# Mutating a nanobody against glycine cleavage system protein H

The nanobody covered a surface of glycine cleavage system protein H from Bacilli built from an exposed strand, a nearby helical segment and neighboring loops. The patch mixed hydrophobic side chains, charged groups and accessible backbone.

Target sequence: MRKLANYLWVEQNGDEFTFIMTPELQDDIGTVGYVEFITKEGDQVEENQAILNLEASKTVLELQAPLAGTITAINKATEDAPEQLNSEKADESWVYKMTNVDQDAYDKLPEA

Starting nanobody: EVQLVESGGGLVQAGGSLRLSCVASGITELSRMMAWYRQPPGNERDWVATILSKLPNYADSVKGRFTVSRDNAKNTLYLQMNSLEPEDTATYYCWDVKRRIWGQGTLVTVSS

Co-folded model of the target and the binder:
Amino acid sequence: MRKLANYLWVEQNGDEFTFIMTPELQDDIGTVGYVEFITKEGDQVEENQAILNLEASKTVLELQAPLAGTITAINKATEDAPEQLNSEKADESWVYKMTNVDQDAYDKLPEA
Amino acid sequence: EVQLVESGGGLVQAGGSLRLSCVASGITELSRMMAWYRQPPGNERDWVATILSKLPNYADSVKGRFTVSRDNAKNTLYLQMNSLEPEDTATYYCWDVKRRIWGQGTLVTVSS
Repeated sequence: MRKLANYLWVEQNGDEFTFIMTPELQDDIGTVGYVEFITKEGDQVEENQAILNLEASKTVLELQAPLAGTITAINKATEDAPEQLNSEKADESWVYKMTNVDQDAYDKLPEA
Repeated sequence: EVQLVESGGGLVQAGGSLRLSCVASGITELSRMMAWYRQPPGNERDWVATILSKLPNYADSVKGRFTVSRDNAKNTLYLQMNSLEPEDTATYYCWDVKRRIWGQGTLVTVSS
């Protein structure tokens, strides 16, 4: 089941939540040419805390966490290959993963 | 035809404030991603701020001094500029990211 938060898809698998680029966000920003993660594995982040900066052909954008939690992974490969964030394949266009997310906050998110 | 019209520019002394407006016509709602850019005399356009729905991002040079906001009922994007410095002198442009439409620009001159 996919949910939608801050123009990202959010998928839950057990206690882990994966945040993935949506086609709508990809279309709105254009081709991603630069990615810089502000966070790393293990970081505790709050709601609306910055996760990464990206520069794309149509705009510059700071992606912020829609839910608080603990970062368990970042898609570090996108710093070397930013265009992965434009991919239609979720295993390329995922952005980060979290745990310790409030289940009630996730459950209130709209379905994608 | 969709048009963006900026207003609110002018001459202001350093330390002063201005509020810029960007009114959209020819559409029923602003794009969810809107931006402000500025072009200093004789230079390239520089990114100033992007707003994704209600979530603002800012260039480092304006963070803490500028605030971007929107009023969707009025199809208007705002830029509140405080603590203005001579380096803020530029023509300011509204940018509709998805539609790829620029406004005409409004000149801001900050005197020392």

All structures and outcomes here were computed from models of the interface, not measured. Each step was compared with the parent, meaning the best design up to that point. Numbering runs sequentially along each chain rather than following an antibody scheme, and every mutation was in the nanobody.

## Step 1: M33I + N57S + K98R

M33 in CDR1 rested against target I29. N57 in CDR2 lay against target E62 and hydrogen bonded to its backbone, while K98 in CDR3 formed salt bridges with target D27 and D28.

The combination was computed to be favorable and became the parent. I33 packed against target Y7 instead, S57 kept the backbone bond and added contact with target L61, and R98 paired with D28 alone. A closer fit around Y7 and L61 may have helped, but no single mutation could be credited.

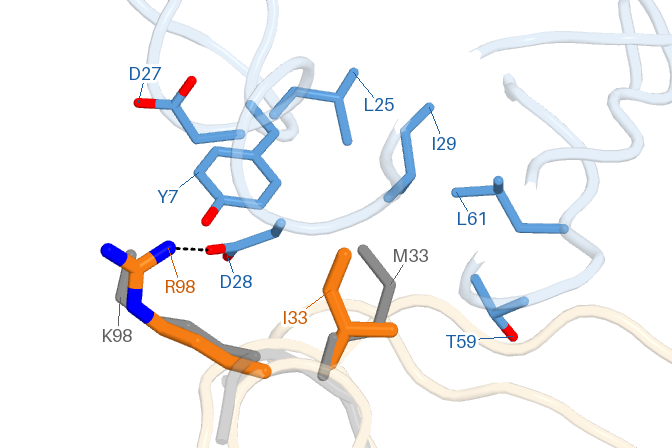
M33I and K98R near target Y7, D27, D28 and I29, with old side chains gray, new ones orange and target residues blue. The close-ups each come from a single predicted structure, whose polar contacts are dashed; some don't hold up in repeat predictions, and the text doesn't count them.

## Step 2: I33N + L55N + V97Y

I33 touched target Y7, L55 in CDR2 touched target N6, and V97 in CDR3 sat against target K58 and T59.

These changes were predicted to be severely damaging, and the model could not place the nanobody reliably. Losing hydrophobic surface at 33 or crowding the interface with tyrosine at 97 were plausible causes, though neither was tested alone.

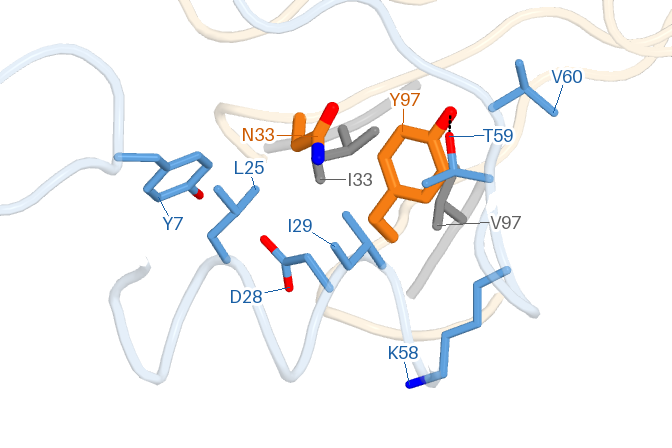
V97Y and I33N with target Y7, I29, K58 and T59.

## Step 3: R98Q

R98 formed a salt bridge with target D28.

Glutamine was predicted to be tolerated, with no real gain, so the parent stayed. Q98 packed against D28 and hydrogen bonded to it, while nanobody R32 picked up a salt bridge to the same aspartate. Together these probably made up for the lost ion pair.

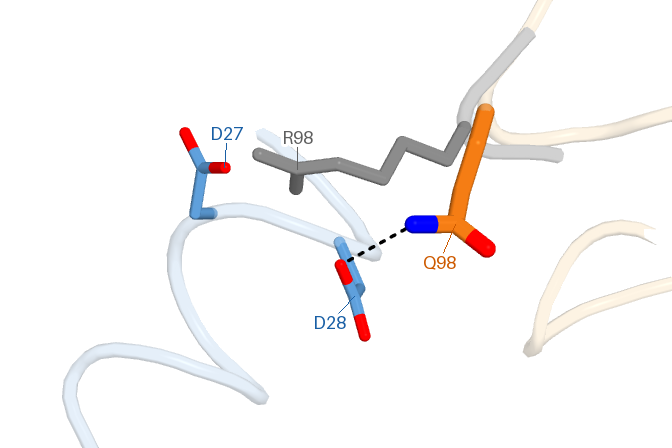
R98Q beside target D27 and D28.

## Step 4: L55Q

L55 leaned on target N6.

The computed effect was neutral, and leucine remained. Q55 still touched N6, and also reached target Q64 and hydrogen bonded to its backbone. The position evidently accepted a polar residue, although the cost of ordering a flexible side chain may have offset the new bond.

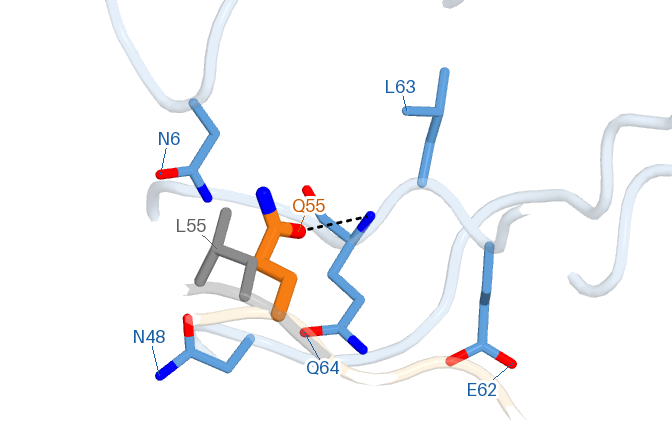
L55Q with target N6 and Q64.

## Step 5: R32M + S57R + R100A

R32 in CDR1 packed against target Y7. S57 touched target L61 and E62 and bonded to the E62 backbone. R100 in CDR3 lay against target K58, putting like charges together.

This set was computed to be unfavorable and was dropped. M32 stayed on Y7, and A100 made no lasting contact. R57 spread over target N53, V60, L61 and E62, hydrogen bonding to N53 but no longer to the E62 backbone. Nanobody L55 also lost N6, and nanobody P56 lost its backbone bond to target Q64. The bulky arginine may have displaced CDR2, but the other mutations could have contributed.

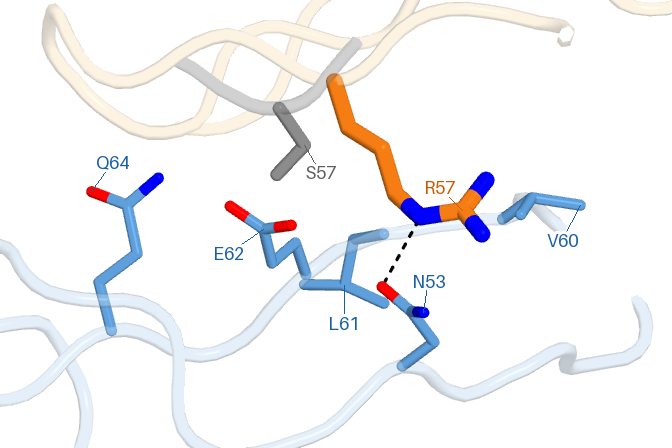
S57R with target N53, V60, L61 and E62.

## Step 6: L52P

L52 in CDR2 packed against the ring of target Y7.

Proline was predicted to be highly damaging, leaving no trustworthy docked arrangement. It has less reach than leucine, lacks a backbone NH and restricts the chain, so it could have spoiled both the Y7 contact and the shape of the loop.

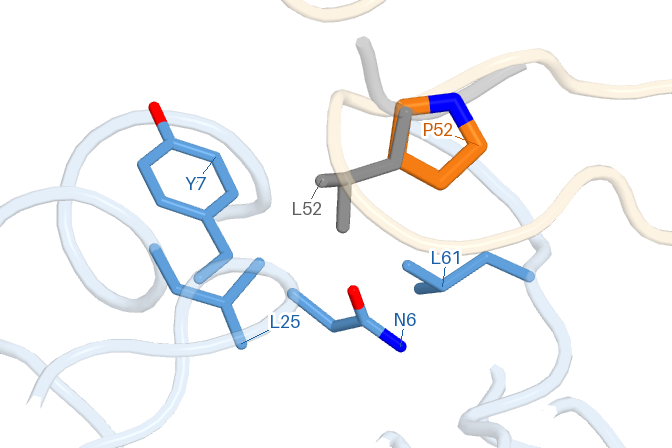
L52P laid onto the parent's pose, near target Y7 and L61.

## Step 7: T50I

T50 in CDR2 hydrogen bonded to target T59 and the V60 backbone, and packed against target L61.

The swap was computed to be unfavorable, so threonine stayed. I50 only packed against V60, and nanobody S57 lost its L61 contact and its bond to the E62 backbone. Isoleucine is branched like threonine but has no hydroxyl, which suggested that polar bonding here helped align CDR2 with the target strand.

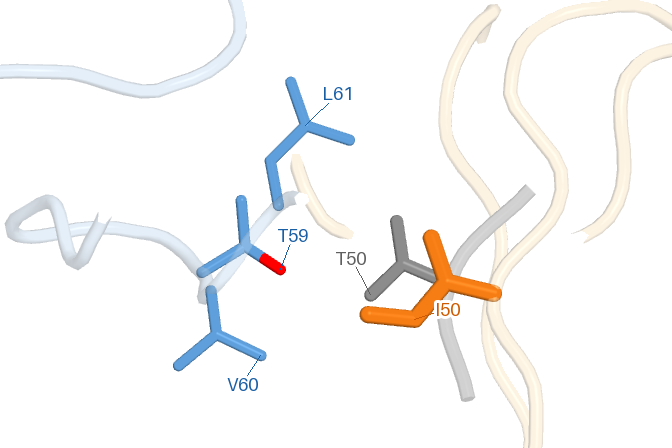
T50I against target T59, V60 and L61.

## Step 8: L52I + S57L + V97Q

L52 contacted target Y7, S57 lay along target L61 and E62, and V97 touched target K58 and T59.

Prediction marked the trio as strongly damaging, and the complex had no well-defined geometry. Altered branching at 52, extra bulk at 57 or a longer polar residue at 97 could each have disturbed the fit.

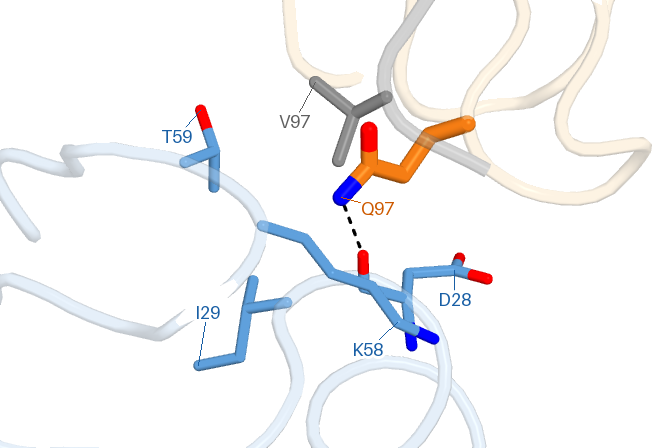
V97Q near target D28, I29, K58 and T59.

## Step 9: R32D

R32 rested against target Y7.

The charge reversal was predicted to be tolerated without offering an advantage, and it was not kept. D32 packed against Y7 and hydrogen bonded to it, but sat near the like charge of target E24, with which nanobody R98 now formed a salt bridge. The gains and the repulsion may have roughly cancelled.

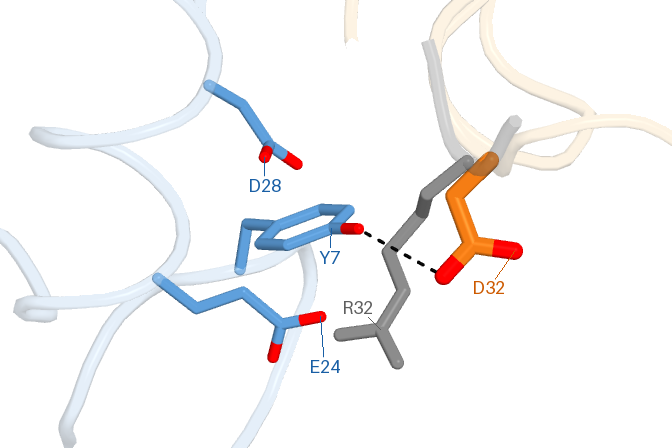
R32D with target Y7, E24 and D28.

## Step 10: L52R + S57A + R100P

L52 lay on target Y7, S57 bonded to the target E62 backbone, and R100 pressed against target K58.

The result was computed to be very unfavorable, with no dependable placement of the nanobody. A charge at a hydrophobic contact, a missing hydroxyl and a proline in CDR3 were all possible causes. Every variant that replaced L52 had fared this way, though only L52P isolated the position.

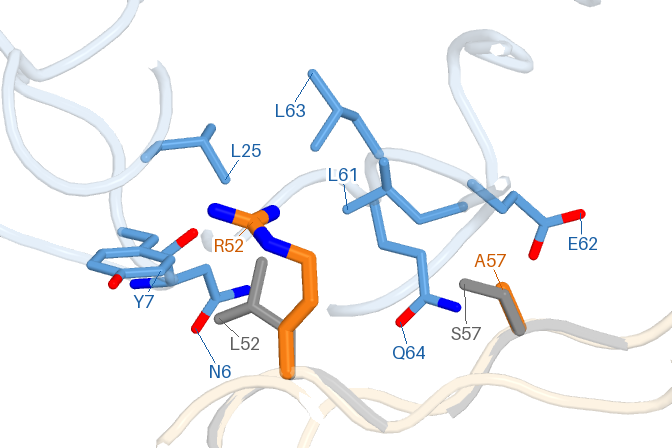
L52R and S57A laid onto the parent's pose, near target Y7, L61 and E62.

## Step 11: L55S

L55 still made its contact with target N6.

Serine was predicted to be advantageous and was carried forward. S55 left N6 to pack against and hydrogen bond with target Q64, and nanobody R100 gained a bond to the target D27 backbone. Since glutamine had also bonded to Q64 without benefit, the small size of serine may have mattered more than the bond.

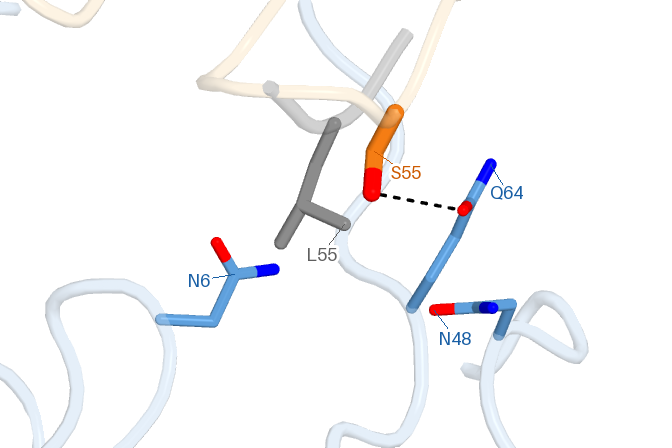
L55S with target N6 and Q64.

## Step 12: R100E

R100 bonded to the target D27 backbone but remained against the positively charged target K58.

This reversal was computed to be strongly favorable, giving a new parent. E100 packed against K58 and formed a salt bridge with it. Nanobody V97 shifted its contact from target D28 to K58, while the D27 bond and the hydrogen bond from S55 to Q64 disappeared. Turning repulsion into attraction most likely outweighed those losses.

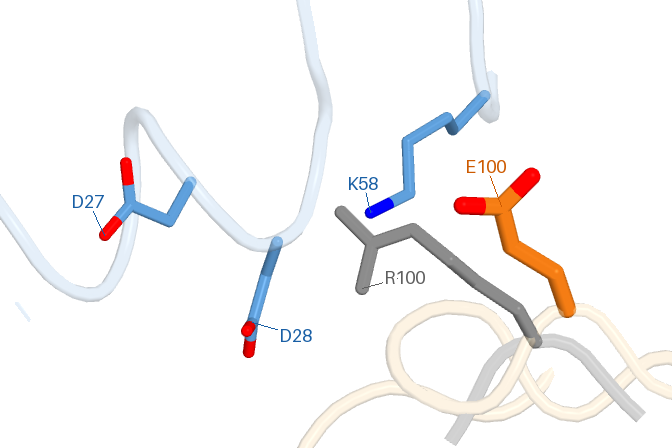
R100E with target D27, D28 and K58.

## Step 13: R98T

R98 packed against target D28 and paired with its charge.

Threonine was predicted to be damaging and was not retained. T98 touched D28 without a polar bond, even as nanobody R32 gained a salt bridge to that residue and I33 packed against it. Unlike glutamine, threonine was probably too short to bond with the carboxylate.

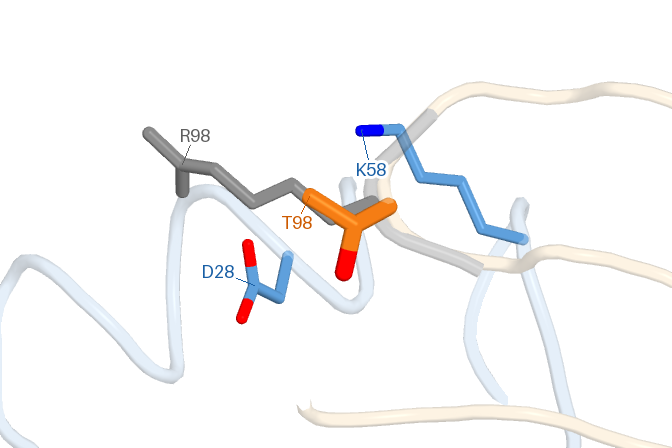
R98T with target D28 and K58.

## Step 14: P56H

P56 in CDR2 hydrogen bonded through its backbone to target Q64.

The calculation found histidine unfavorable, so proline stayed. H56 kept that bond and nanobody S55 gained packing against Q64, but framework W47 lost a bond to the target V60 backbone and T50 lost contact with target L61. Proline's rigidity may have helped position CDR2 along the strand.

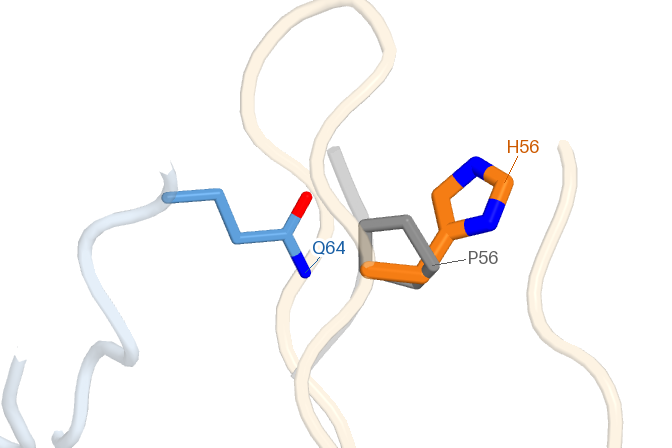
P56H beside target Q64.

## Step 15: R98K

R98 held its salt bridge to target D28.

Returning to lysine was computed to be neutral, and the parent kept arginine. K98 preserved both the packing and the salt bridge, so either long, positive side chain appeared to serve. This hinted that K98R had contributed little in step 1, although the background had since changed.

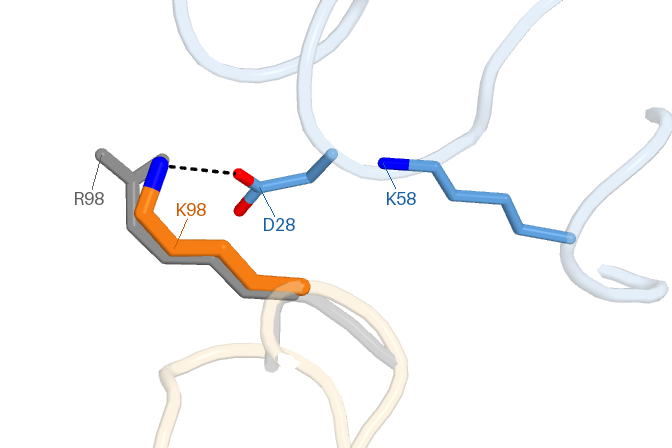
R98K with target D28 and K58.

## Step 16: S53D

S53 in CDR2 had no persistent contact with the target.

Aspartate was predicted to be advantageous and was adopted. D53 also stayed clear of the target. Elsewhere, the backbone of nanobody V97 gained a hydrogen bond to target K58, and W47 lost its bond to the target V60 backbone. These contacts did not clearly explain the gain.

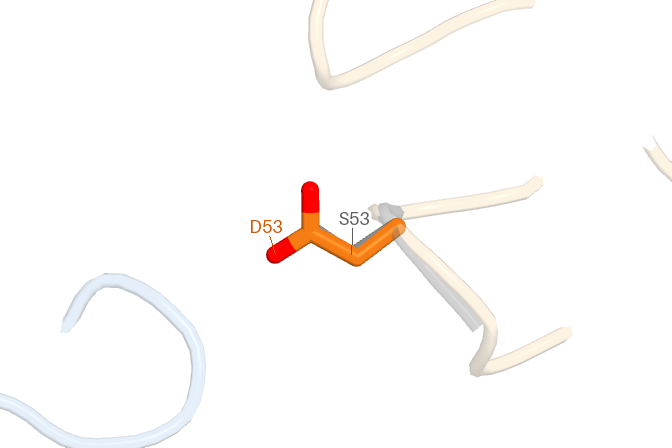
S53D, with no target residue close enough to be drawn.

## The final design

The best design overall carried M33I + S53D + L55S + N57S + K98R + R100E. It was computed to be far more favorable than the start, with a confidently modelled interface.

Final nanobody: EVQLVESGGGLVQAGGSLRLSCVASGITELSRIMAWYRQPPGNERDWVATILDKSPSYADSVKGRFTVSRDNAKNTLYLQMNSLEPEDTATYYCWDVRREIWGQGTLVTVSS

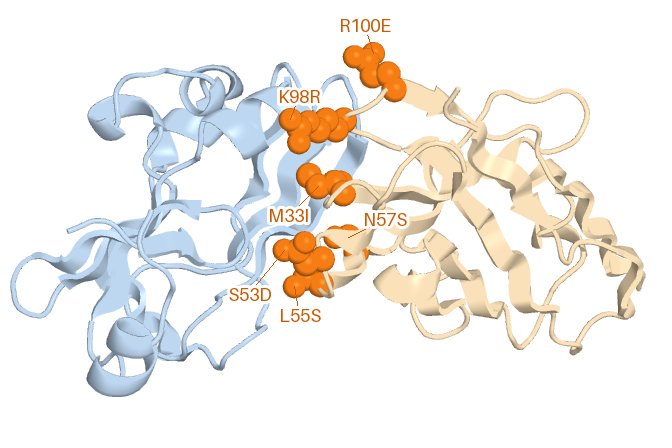
The final complex, with the target pale blue, the nanobody pale orange and side chains that differ from the start as orange spheres.

## What this target wants from a binder

The predictions favored matching the target's charges with CDR3. Glutamate at nanobody position 100, opposite target K58, gave the largest gain. Target D28 was best met by a long polar residue at 98: arginine, lysine or, in an earlier parent, glutamine.

Along the target strand from T59 to Q64, the models favored small hydroxyl residues at nanobody positions 50 and 55, and proline at 56. Serine suited 57, though it was never tested alone, and aspartate helped at 53 without direct contact. Target Y7 was covered by the hydrophobic L52 and I33, along with the more permissive position 32. Nanobody W47 packed against target V60, while W95 and V97 held the region around target K58.

The predictions argued against a positive charge facing target K58, and against threonine at nanobody position 98, isoleucine at 50, proline at 52 and histidine at 56. Bulky residues at 57 and replacements for V97 also looked risky, but that evidence came only from combined mutations.